A minibinder for the metal-binding domain of a mycothiol-dependent maleylpyruvate isomerase

The most distinctive residue of this site was an arginine, a positive charge set among methionines, leucines and prolines on the surface of the target, the mycothiol-dependent maleylpyruvate isomerase metal-binding domain-containing protein from an Actinomycetota bacterium. Any binder placed here had to satisfy that charge and cover the greasy surface around it. The binder was a minibinder of 81 residues. Both the structures and the binding outcomes described here were computed; none was measured.

Target sequence: MKSNAPKFTPEQHADVYTDACSRFSERISELSVEDSLIQIQSCPDWNIHGLLSHVTGLCVAISQGDAPPADTQNWVDQQVISRKSQTSAQVVAEWNESLSNFCAIARSDMRLAMPLTYDLLVHEFDLHHALKTPPILENADALILAMNVAALILDGDISQADVGSLLLVANELEWQCGSGDVIATLDLSGSANPVFEMIRLTGSRRSQNQLLAYPWQGDIERIFPLLSHMELPLHDIVE

Starting binder sequence: RERRRRRRRVRRLLRRLRRLFRENGTGNSAVWREVRRLVAEFFEENPDSFFDLFFDIDIDDEDDRAIFRILVAPFMNPLLR

Predicted structure:
Amino acid sequence: MKSNAPKFTPEQHADVYTDACSRFSERISELSVEDSLIQIQSCPDWNIHGLLSHVTGLCVAISQGDAPPADTQNWVDQQVISRKSQTSAQVVAEWNESLSNFCAIARSDMRLAMPLTYDLLVHEFDLHHALKTPPILENADALILAMNVAALILDGDISQADVGSLLLVANELEWQCGSGDVIATLDLSGSANPVFEMIRLTGSRRSQNQLLAYPWQGDIERIFPLLSHMELPLHDIVE
Amino acid sequence: RERRRRRRRVRRLLRRLRRLFRENGTGNSAVWREVRRLVAEFFEENPDSFFDLFFDIDIDDEDDRAIFRILVAPFMNPLLR
């Protein structure tokens, strides 16, 4: 992947994770039990309590030195199932008790810091969408950090298909995903929050209709199947 | 003992994958297909070794970044659904 975006250290990823954990925990503490049962549109198997249980379960597992198994889907499902009888306050307490050990590991290991920080940031956006509140976009470095991970994943998917590359543009920032000549470009510089928009569209958080409405240039027919390695939402996600 | 034997299998796989990318580059779809096949075959025989590959990857190395990209997508999709 070619990019002019800033690179971040494991320590910076862990700091972003810690800040997101604090914001997420605070927002959860303000919810009624009824609110915690609101469904997450982008993760349709989960309500807000399930989403909280998932991010908590990841942090706890890493803090204990556990490795994700090959059957990652079942492992993730068990994170949610095993916490169904706990209150949101109990899950938040478990999350925050594991945080220091998680950070000690993540600060020395980019292979863990990078994907888990990205996961938490995406799910913080999912939480705000479910609550119909605006996402928190004030830390430009956190957005670029998340987009760098999204671009790395997309770069792997496009490179494997051997169709050329996709150029993503957000003002002065560029991510070229894939190998070979650029066959398509998406320039979101006209959007209010172009990096946030790119994080969401590359994370399957836009419907088919929304994806088609972006200002694509070039051979989008070969690119579109590569953007949707997860099931797309049936309805538009407006946030 | 079992752990040591597992780590040897992981290191052998990684040497094979690194050679494929070094000799052919990362822009060759046949190489990417062969790498995916070798990884899938390895996990069929060694289902608990997925995370062990993460310990032996050097993220600063270009060929190891290519291997990491193949490993990260299957890991991330369940997290984001």
């Amino acid at each position: 992947m070619k990019s002019n975006a800033p690179k971040f250290t494991p320590e910076q990823h862990a700091d972003v994770y810690t800040d997101a954990c604090s914001r997420f925990s605070e927002r959860i503490s303000e919810l009624s039990v009824e609110d915690s049962l609101i469904q997450i549109q982008s993760c349709p198997d989960w309500n807000i309590h399930g989403l909280l249980s998932h991010v908590t379960g990841l942090c706890v597992a890493i803090s204990q030195g556990d490795a994700p198994p090959a059957d990652t889907q079942n492992w993730v499902d068990q994170q949610v199932i095993s916490r169904k009888s706990q209150t949101s306050a109990q899950v938040v307490a478990e999350w925050n008790e594991s945080l220091s050990n998680f950070c000690a590991i993540a600060r020395s290991d980019m292979r863990l810091a990078m994907p888990l920080t990205y996961d938490l940031l995406v799910h913080e956006f999912d939480l705000h969408h479910a609550l119909k509140t605006p996402p928190i976009l004030e830390n430009a470095d956190a957005l670029i950090l998340a987009m760098n991970v999204a671009a790395l994943i997309l770069d792997g998917d496009i490179s494997q298909a051997d169709v050329g590359s996709l150029l993503l543009v957000a003002n002065e920032l560029e991510w070229q995903c894939g190998s070979g000549d650029v066959i398509a470009t998406l320039d979101l510089s006209g959007s209010a929050n172009p990096v946030f928009e790119m994080i969401r569209l590359t994370g399957s958080r836009r419907s088919q209709n929304q994806l088609l409405a972006y200002p694509w240039q070039g051979d989008i027919e070969r690119i579109f199947p590569l953007l949707s390695h997860m099931e797309l939402p049936l309805h538009d996600i407006v946030e | 003992r079992e752990r040591r034997r597992r780590r040897r299998r992981v290191r052998r796989l990684l040497r094979r994958l690194r050679r494929l990318f070094r000799e052919n580059g990362t822009g060759n779809s046949a190489v990417w297909r062969e790498v995916r096949r070798l990884v899938a075959e390895f996990f069929e025989e060694n289902p608990d070794s997925f995370f062990d590959l993460f310990f032996d990857i050097d993220i600063d190395d270009e060929d190891d970044r290519a291997i990491f990209r193949i490993l990260v997508a299957p890991f991330m999709n369940p997290l984001l659904r």

The arginine was Arg111 of the target. In the starting model, the backbones of the binder's Phe54 and Phe55, on its third helix, hydrogen-bonded to it, while Phe68, on the fourth helix, lay against it and against Met114 and Leu152. The fourth helix supplied much of the remaining contact, ending in a tail that ran past the target's His54, Tyr118 and His123. The second helix met Gln160 and Asp162 at the other edge. Each variant below was built on the parent sequence, meaning the best design at that point.

The first variant carried p.Phe54Ile, p.Phe68Met and p.Leu79Lys. Phe54 offered its backbone to Arg111, Phe68 covered Arg111, Met114 and Leu152, and Leu79, near the end of helix four, rested on the target's His54, Leu58 and Asp119 while its backbone hydrogen-bonded to His54 and His123. The three substitutions, applied together to this binder, were predicted to yield a looser binder of the target, and the parent sequence stayed. The new complex could not be modelled with confidence, so no new contacts could be read. Part of the reason may have been the charge that lysine brought to a spot where leucine had met Leu58.

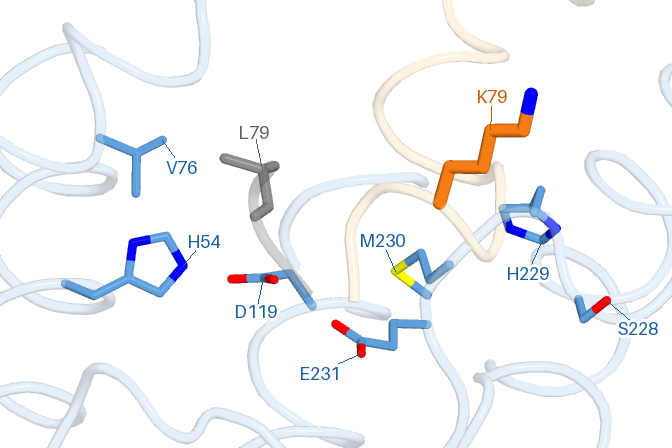
The p.Leu79Lys variant laid onto the earlier design's pose, with the old side chain gray, the new one orange and the target's residues blue, including His54, Asp119 and His229. The close-ups each come from a single predicted structure, whose polar contacts are dashed; only those that persist from model to model count as bonds in the text.

The second variant combined p.Phe50Leu, p.Phe54Leu and p.Ala73Gln. Phe50, on helix three, only grazed the target's Pro68; Phe54 held Arg111 through its backbone; Ala73, on helix four, sat at the margin of Ile153 and Asp157. The set was evaluated for its effect on binding to the target, and the predicted call was favorable, so it became the parent sequence. Leu50 now rested on Pro68, Leu54 kept the backbone bond, and Gln73 hydrogen-bonded to the target's His229. That new polar contact may have helped, but the three changes were not separated.

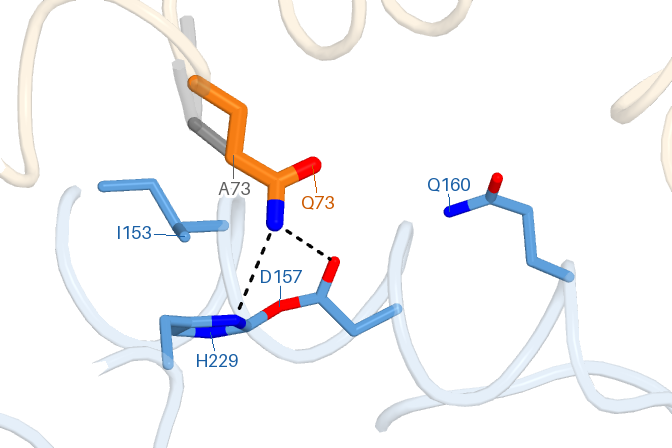
The p.Ala73Gln substitution, with the target's Ile153, Asp157, Gln160 and His229.

The third variant brought p.Phe75Ile, p.Met76Lys and p.Arg81Lys, all toward the end of the binder. Phe75 lay against the target's Pro68, Pro69 and Thr72; Met76 against Pro115 and Tyr118; and Arg81 paired with Asp45 and hydrogen-bonded to Gln73. In the presence of these substitutions, binding to the target was predicted to be greatly diminished, and the parent sequence was kept. No trustworthy arrangement emerged for the new side chains. A likely contributor was the lysine at 76, which set a charge against a proline and an aromatic ring.

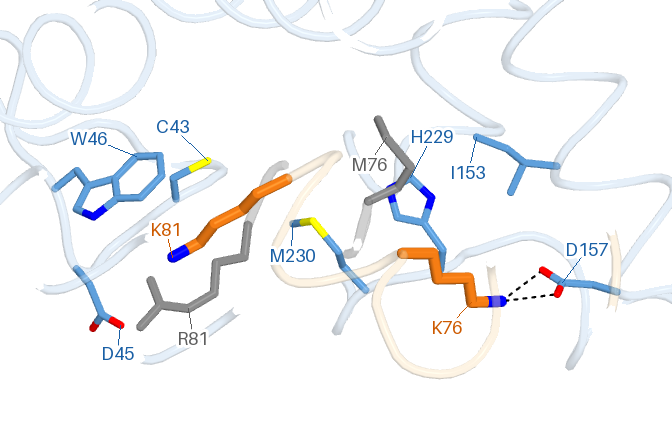
The p.Arg81Lys and p.Met76Lys substitutions, with the target's Asp45, Trp46, Ile153 and His229 among the residues drawn.

The fourth variant joined p.Ile57Leu, p.Ile59Leu and p.Leu80Gln. Ile57 and Ile59 sat in the loop between helices three and four, the first touching Arg111 with backbone and side chain, the second only brushing Met110 and Met114. Leu80 covered the target's Tyr118, Asp119, Val122 and Met230, with a backbone bond to Arg205. Applied to this binder, the set was predicted to yield a tighter binder of the target, and it was carried forward. Leu59 now rested on Met110 and Arg111. Leu57 kept only its backbone bond, and Gln80 kept Tyr118, Met230 and the bond to Arg205. The firmer seat of Leu59 may have contributed, though the set cannot be divided.

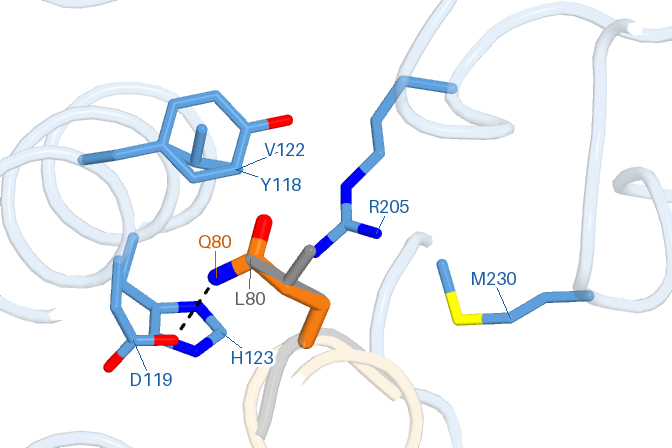
The p.Leu80Gln substitution, with the target's Tyr118, Asp119, Arg205 and Met230 among the residues drawn.

The fifth variant held a single substitution, p.Arg69Lys. Arg69, on helix four, formed a salt bridge with the target's Asp155 and lay along Leu152 and Gly156. The substitution was evaluated for its effect on binding to the target, and the predicted call was favorable; Lys69 entered the parent sequence. Lysine kept the positive charge, the salt bridge and both neighbors, so the contacts at this position did not explain the gain. Elsewhere, Arg33 of the binder now hydrogen-bonded to the backbone of Gln160, while Gln73 lost its bond to His229.

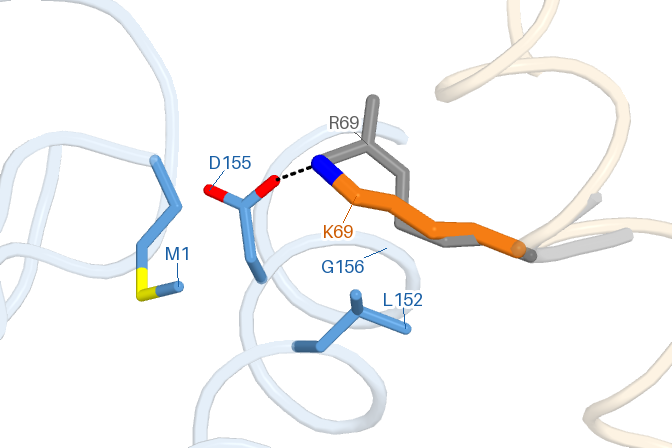
The p.Arg69Lys substitution, with the target's Met1, Leu152, Asp155 and Gly156.

The sixth variant also held one substitution, p.Met76Gln. Met76 still lay against the target's Pro115 and Tyr118, in the middle of the helix four contact. In the presence of p.Met76Gln, binding to the target was predicted to be greatly diminished, and methionine was retained. The new complex had no reliable model. Because this change stood alone, the loss belonged to it, and the probable reason was that a polar amide suited this greasy patch less well than methionine.

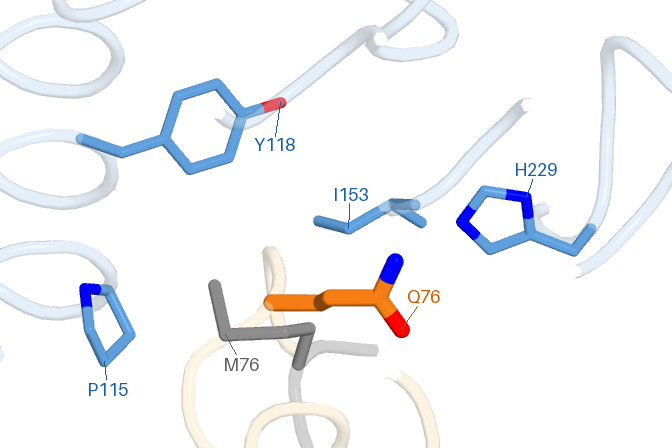
The p.Met76Gln substitution, with the target's Pro115, Tyr118, Ile153 and His229.

The seventh variant tested p.Gln80Leu, again alone. Gln80 by now hydrogen-bonded to the target's Asp119 and touched Val122 and Met230, with its backbone still bonded to Arg205. Applied to this binder, p.Gln80Leu was predicted to yield a much looser binder of the target, and the parent sequence was unchanged. Leu80 actually lay against more residues, namely Tyr118, Asp119, Val122 and Met230, and kept the backbone bond. What it lost was the hydrogen bond to Asp119, which may be why the wider greasy contact did not pay.

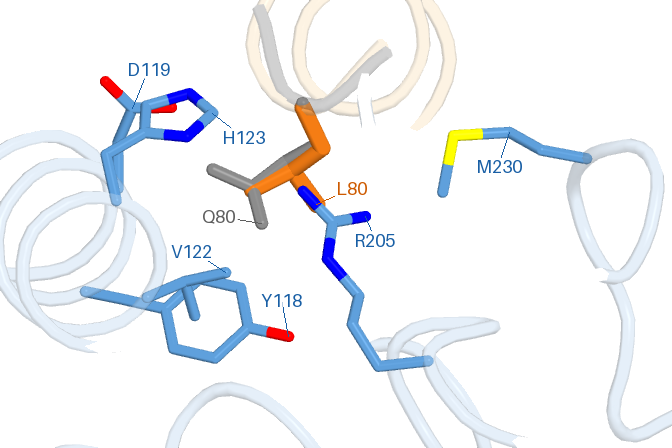
The p.Gln80Leu substitution, with the target's Tyr118, Asp119, Val122 and Arg205 among the residues drawn.

The eighth variant combined p.Gly27His, p.Leu59Thr and p.Leu79Gln. Gly27, in the loop before helix two, only skirted the target's Ser179. Leu59 rested on Met110 and Arg111, and Leu79 on His54 and Leu58, with backbone bonds to His54 and His123. The set was evaluated for its effect on binding to the target, and the predicted call was strongly unfavorable; none of it was kept. The modelled placement was too uncertain to interpret. Two leucines had given way to polar side chains, which probably weakened the greasy contact, although the share of each change is unknown.

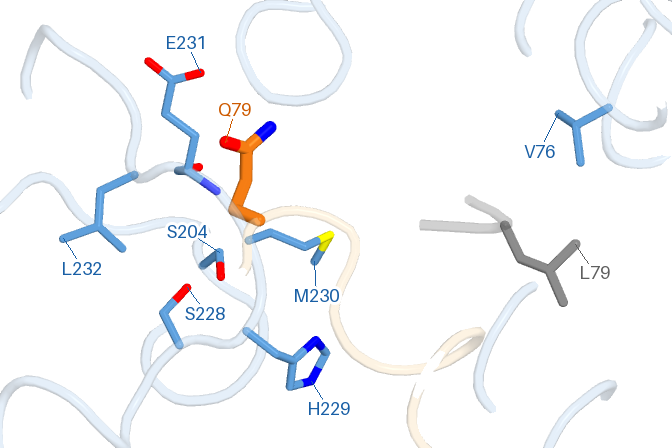
The p.Leu79Gln variant laid onto the earlier design's pose, with the target's Val76, His229, Met230 and Glu231 among the residues drawn.

The ninth variant carried p.Trp32Gln, p.Arg33Glu and p.Leu57Thr. On helix two, Trp32 covered the target's Gly156, Ser159 and Gln160, and the side chain of Arg33 hydrogen-bonded to the backbone of Gln160. In the loop, Leu57 held Arg111 through its backbone. In the presence of these substitutions, binding to the target was predicted to be greatly diminished, and the parent sequence stood. The pose was again unreliable. Losing the broad tryptophan while reversing the charge beside it was a plausible cause, but not one the set could prove.

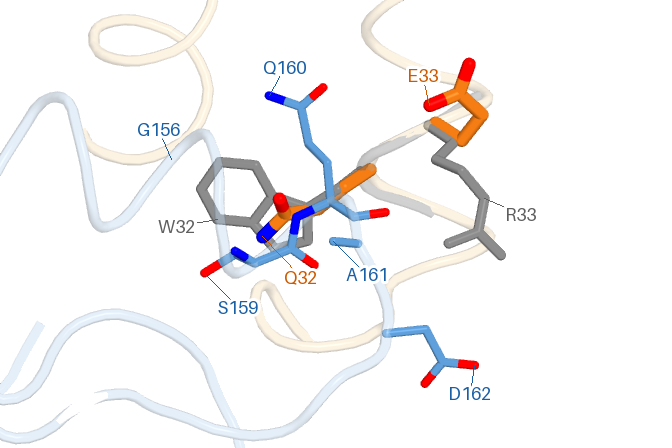
The p.Trp32Gln and p.Arg33Glu variant laid onto the earlier design's pose, with the target's Gly156, Ser159, Gln160 and Asp162 among the residues drawn.

The tenth variant held p.Arg33Tyr, p.Pro47Ala, p.Phe68Tyr and p.Arg81Ala. Arg33 bonded to the backbone of Gln160; Pro47, between helices two and three, shared a backbone-to-backbone hydrogen bond with the target's Ala70; Phe68 covered Arg111, Met114 and Leu152; and Arg81 hovered at the edge of a group that included Trp46 and Gln73. Applied to this binder, the set was predicted to yield a much looser binder of the target, and it was dropped. No dependable contacts could be assigned. The loss of two positive charges may have mattered, but four changes at once left the cause open.

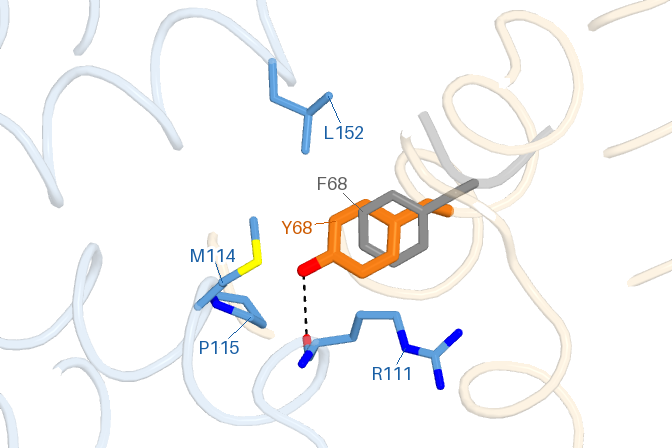
The p.Phe68Tyr substitution, with the target's Arg111, Met114, Pro115 and Leu152.

The eleventh variant joined p.Leu54Trp, p.Phe68Glu and p.Pro78Leu. Leu54 bonded to Arg111 by its backbone, Phe68 lay over Arg111, Met114 and Leu152, and Pro78, near the end of helix four, rested on the target's Thr72 and Gln73. The set was evaluated for its effect on binding to the target, and the predicted call was strongly unfavorable; the parent sequence remained. The model gave no settled pose. One likely difficulty was the acid at 68, which, despite the nearby arginine, also had to face Met114 and Leu152.

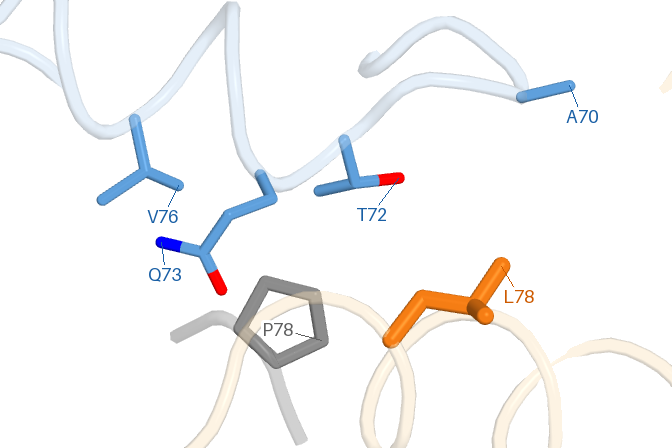
The p.Pro78Leu variant laid onto the earlier design's pose, with the target's Ala70, Thr72, Gln73 and Val76.

The twelfth variant combined p.Gly27Asp, p.Leu54Ile, p.Arg65Met and p.Gln73Gly. Gly27 skirted Ser179, Leu54 held Arg111 by its backbone, Arg65, on helix four, had no steady partner, and Gln73 only brushed Ile153, Asp157 and His229. In the presence of these substitutions, binding to the target was predicted to be greatly enhanced, and all four entered the parent sequence. Yet the direct contacts changed little: Asp27 stayed marginal, Ile54 kept the backbone bond, Met65 grazed Leu152, and Gly73 touched nothing steadily. Elsewhere, Phe51 reached Ile62 and Val72 reached Pro115, while Phe68 drew away from Leu152. These shifts did not account for so large a gain.

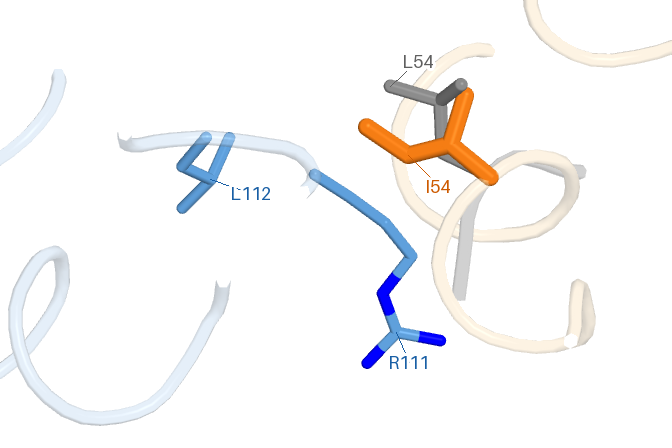
The p.Leu54Ile substitution, with the target's Arg111 and Leu112.

The thirteenth variant brought p.Trp32Tyr, p.Pro47Leu, p.Phe75Val and p.Gln80Lys. Trp32 covered Gly156, Ser159 and Gln160; Pro47 kept its backbone pairing with Ala70; Phe75 lay on Pro68, Pro69, Ala70 and Thr72; and Gln80 bonded to Asp119. Applied to this binder, the set was predicted to yield a much looser binder of the target, and it was not adopted. Tyr32 lost Gly156, Leu47 merely grazed Ala70, Val75 had no steady contact, and Lys80 touched Tyr118 and Met230 without the bond to Asp119. The smaller side chain at 75 probably fell short of the prolines, one of several losses in the set.

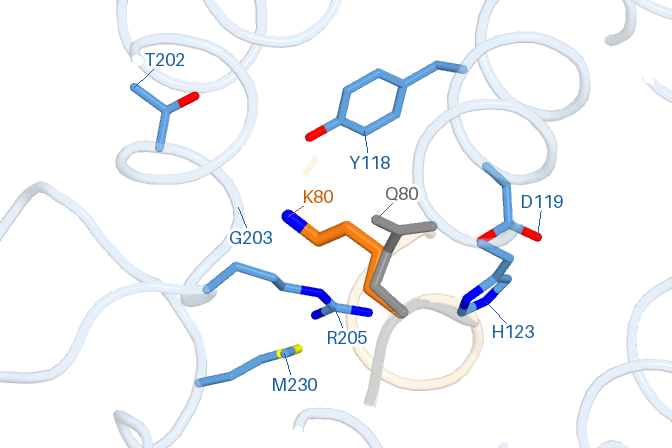
The p.Gln80Lys substitution, with the target's Tyr118, Asp119, Arg205 and Met230 among the residues drawn.

The fourteenth variant carried p.Val72Leu, p.Met76Gln and p.Pro78Ile, all on helix four. Val72 touched Pro115; Met76 lay on Pro115, Tyr118 and Ile153; Pro78 rested on Thr72 and Gln73. The set was evaluated for its effect on binding to the target, and the predicted call was strongly unfavorable, leaving the parent sequence in place. Leu72 moved to Leu152 and Ile153, Ile78 touched Thr72 and Val76, and Gln76 hydrogen-bonded to Tyr118 while resting on Ile153 and Met230. Contact with Pro115 was gone from both 72 and 76, and glutamine's new bond apparently did not make up for methionine's greasy contact.

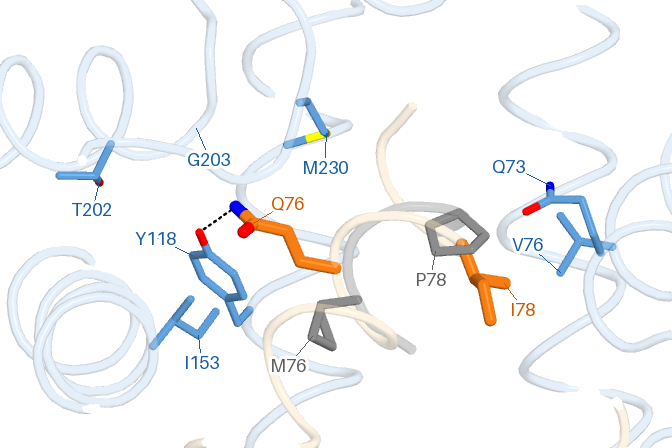
The p.Met76Gln and p.Pro78Ile substitutions, with the target's Gln73, Val76, Tyr118 and Ile153 among the residues drawn.

The fifteenth variant held p.Thr26Val, p.Phe51Leu, p.Pro78Val and p.Arg81Pro. Thr26 skirted Ser179; Phe51, on helix three, filled a pocket lined by the target's Ile62, Asp66, Ala67, Pro68 and Leu112; Pro78 rested on Thr72 and Gln73; and Arg81 hovered near Trp46 and Gln73. In the presence of these substitutions, binding to the target was predicted to be greatly diminished, and the parent sequence was retained. Leu51 touched only Pro68 and Thr72, Val78 kept Thr72 alone, Pro81 lay on Trp46, and Val26 had no steady contact. Leucine, smaller than phenylalanine, probably filled the pocket poorly, though it did not act alone.

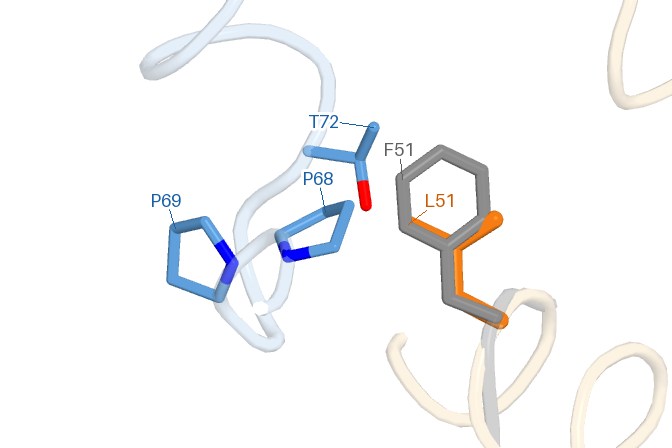
The p.Phe51Leu substitution, with the old binder laid onto the new pose and the target's Pro68, Pro69 and Thr72 drawn.

The best design overall was therefore the twelfth variant, which was predicted to bind far better than the starting design and differed from it at nine positions.

Final binder sequence: RERRRRRRRVRRLLRRLRRLFRENGTDNSAVWREVRRLVAEFFEENPDSLFDLIFDLDLDDEDDMAIFKILVGPFMNPLQR

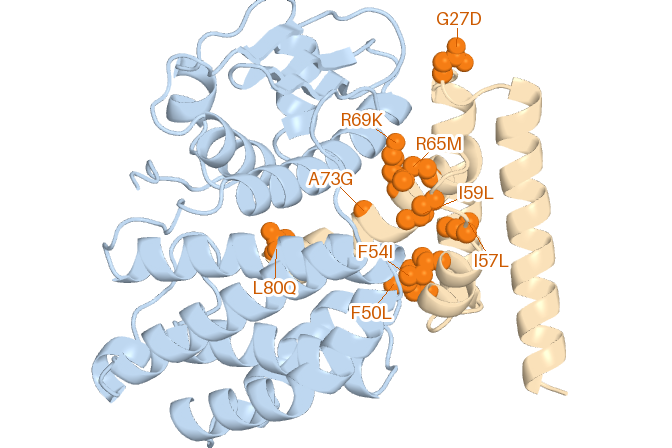
The whole final complex, with the target pale blue, the binder pale orange and the side chains that differ from the start shown as orange spheres.

What did this target want from a binder? The clearest lessons came from positions changed alone. The predictions favored a greasy, unbranched methionine at 76, against Pro115, Tyr118 and Ile153; glutamine failed there by itself and again in company, and lysine failed within a set. At 80 they favored glutamine, which could bond to Asp119, over leucine; lysine there appeared only in a losing set. At 69 they favored lysine over arginine opposite Asp155, for reasons the contacts did not show.

Other lessons were less certain, because the changes came in groups. The predictions favored keeping large aromatic side chains at 32, 51, 68 and 75, leucine at 59 and 79, arginine at 33 and 81, and proline at 47 and 78, since every set that replaced one of these lost. Position 54 was more tolerant: leucine and isoleucine both appeared in winning sets, and its recorded hold on Arg111 came from the backbone. Position 73 accepted glutamine and then glycine, so a steady contact there seemed unnecessary. On these predictions, the things to avoid were polar or charged side chains on the greasy face of helix four, above all at 76, and, with less certainty, trimmed aromatics against the target's prolines.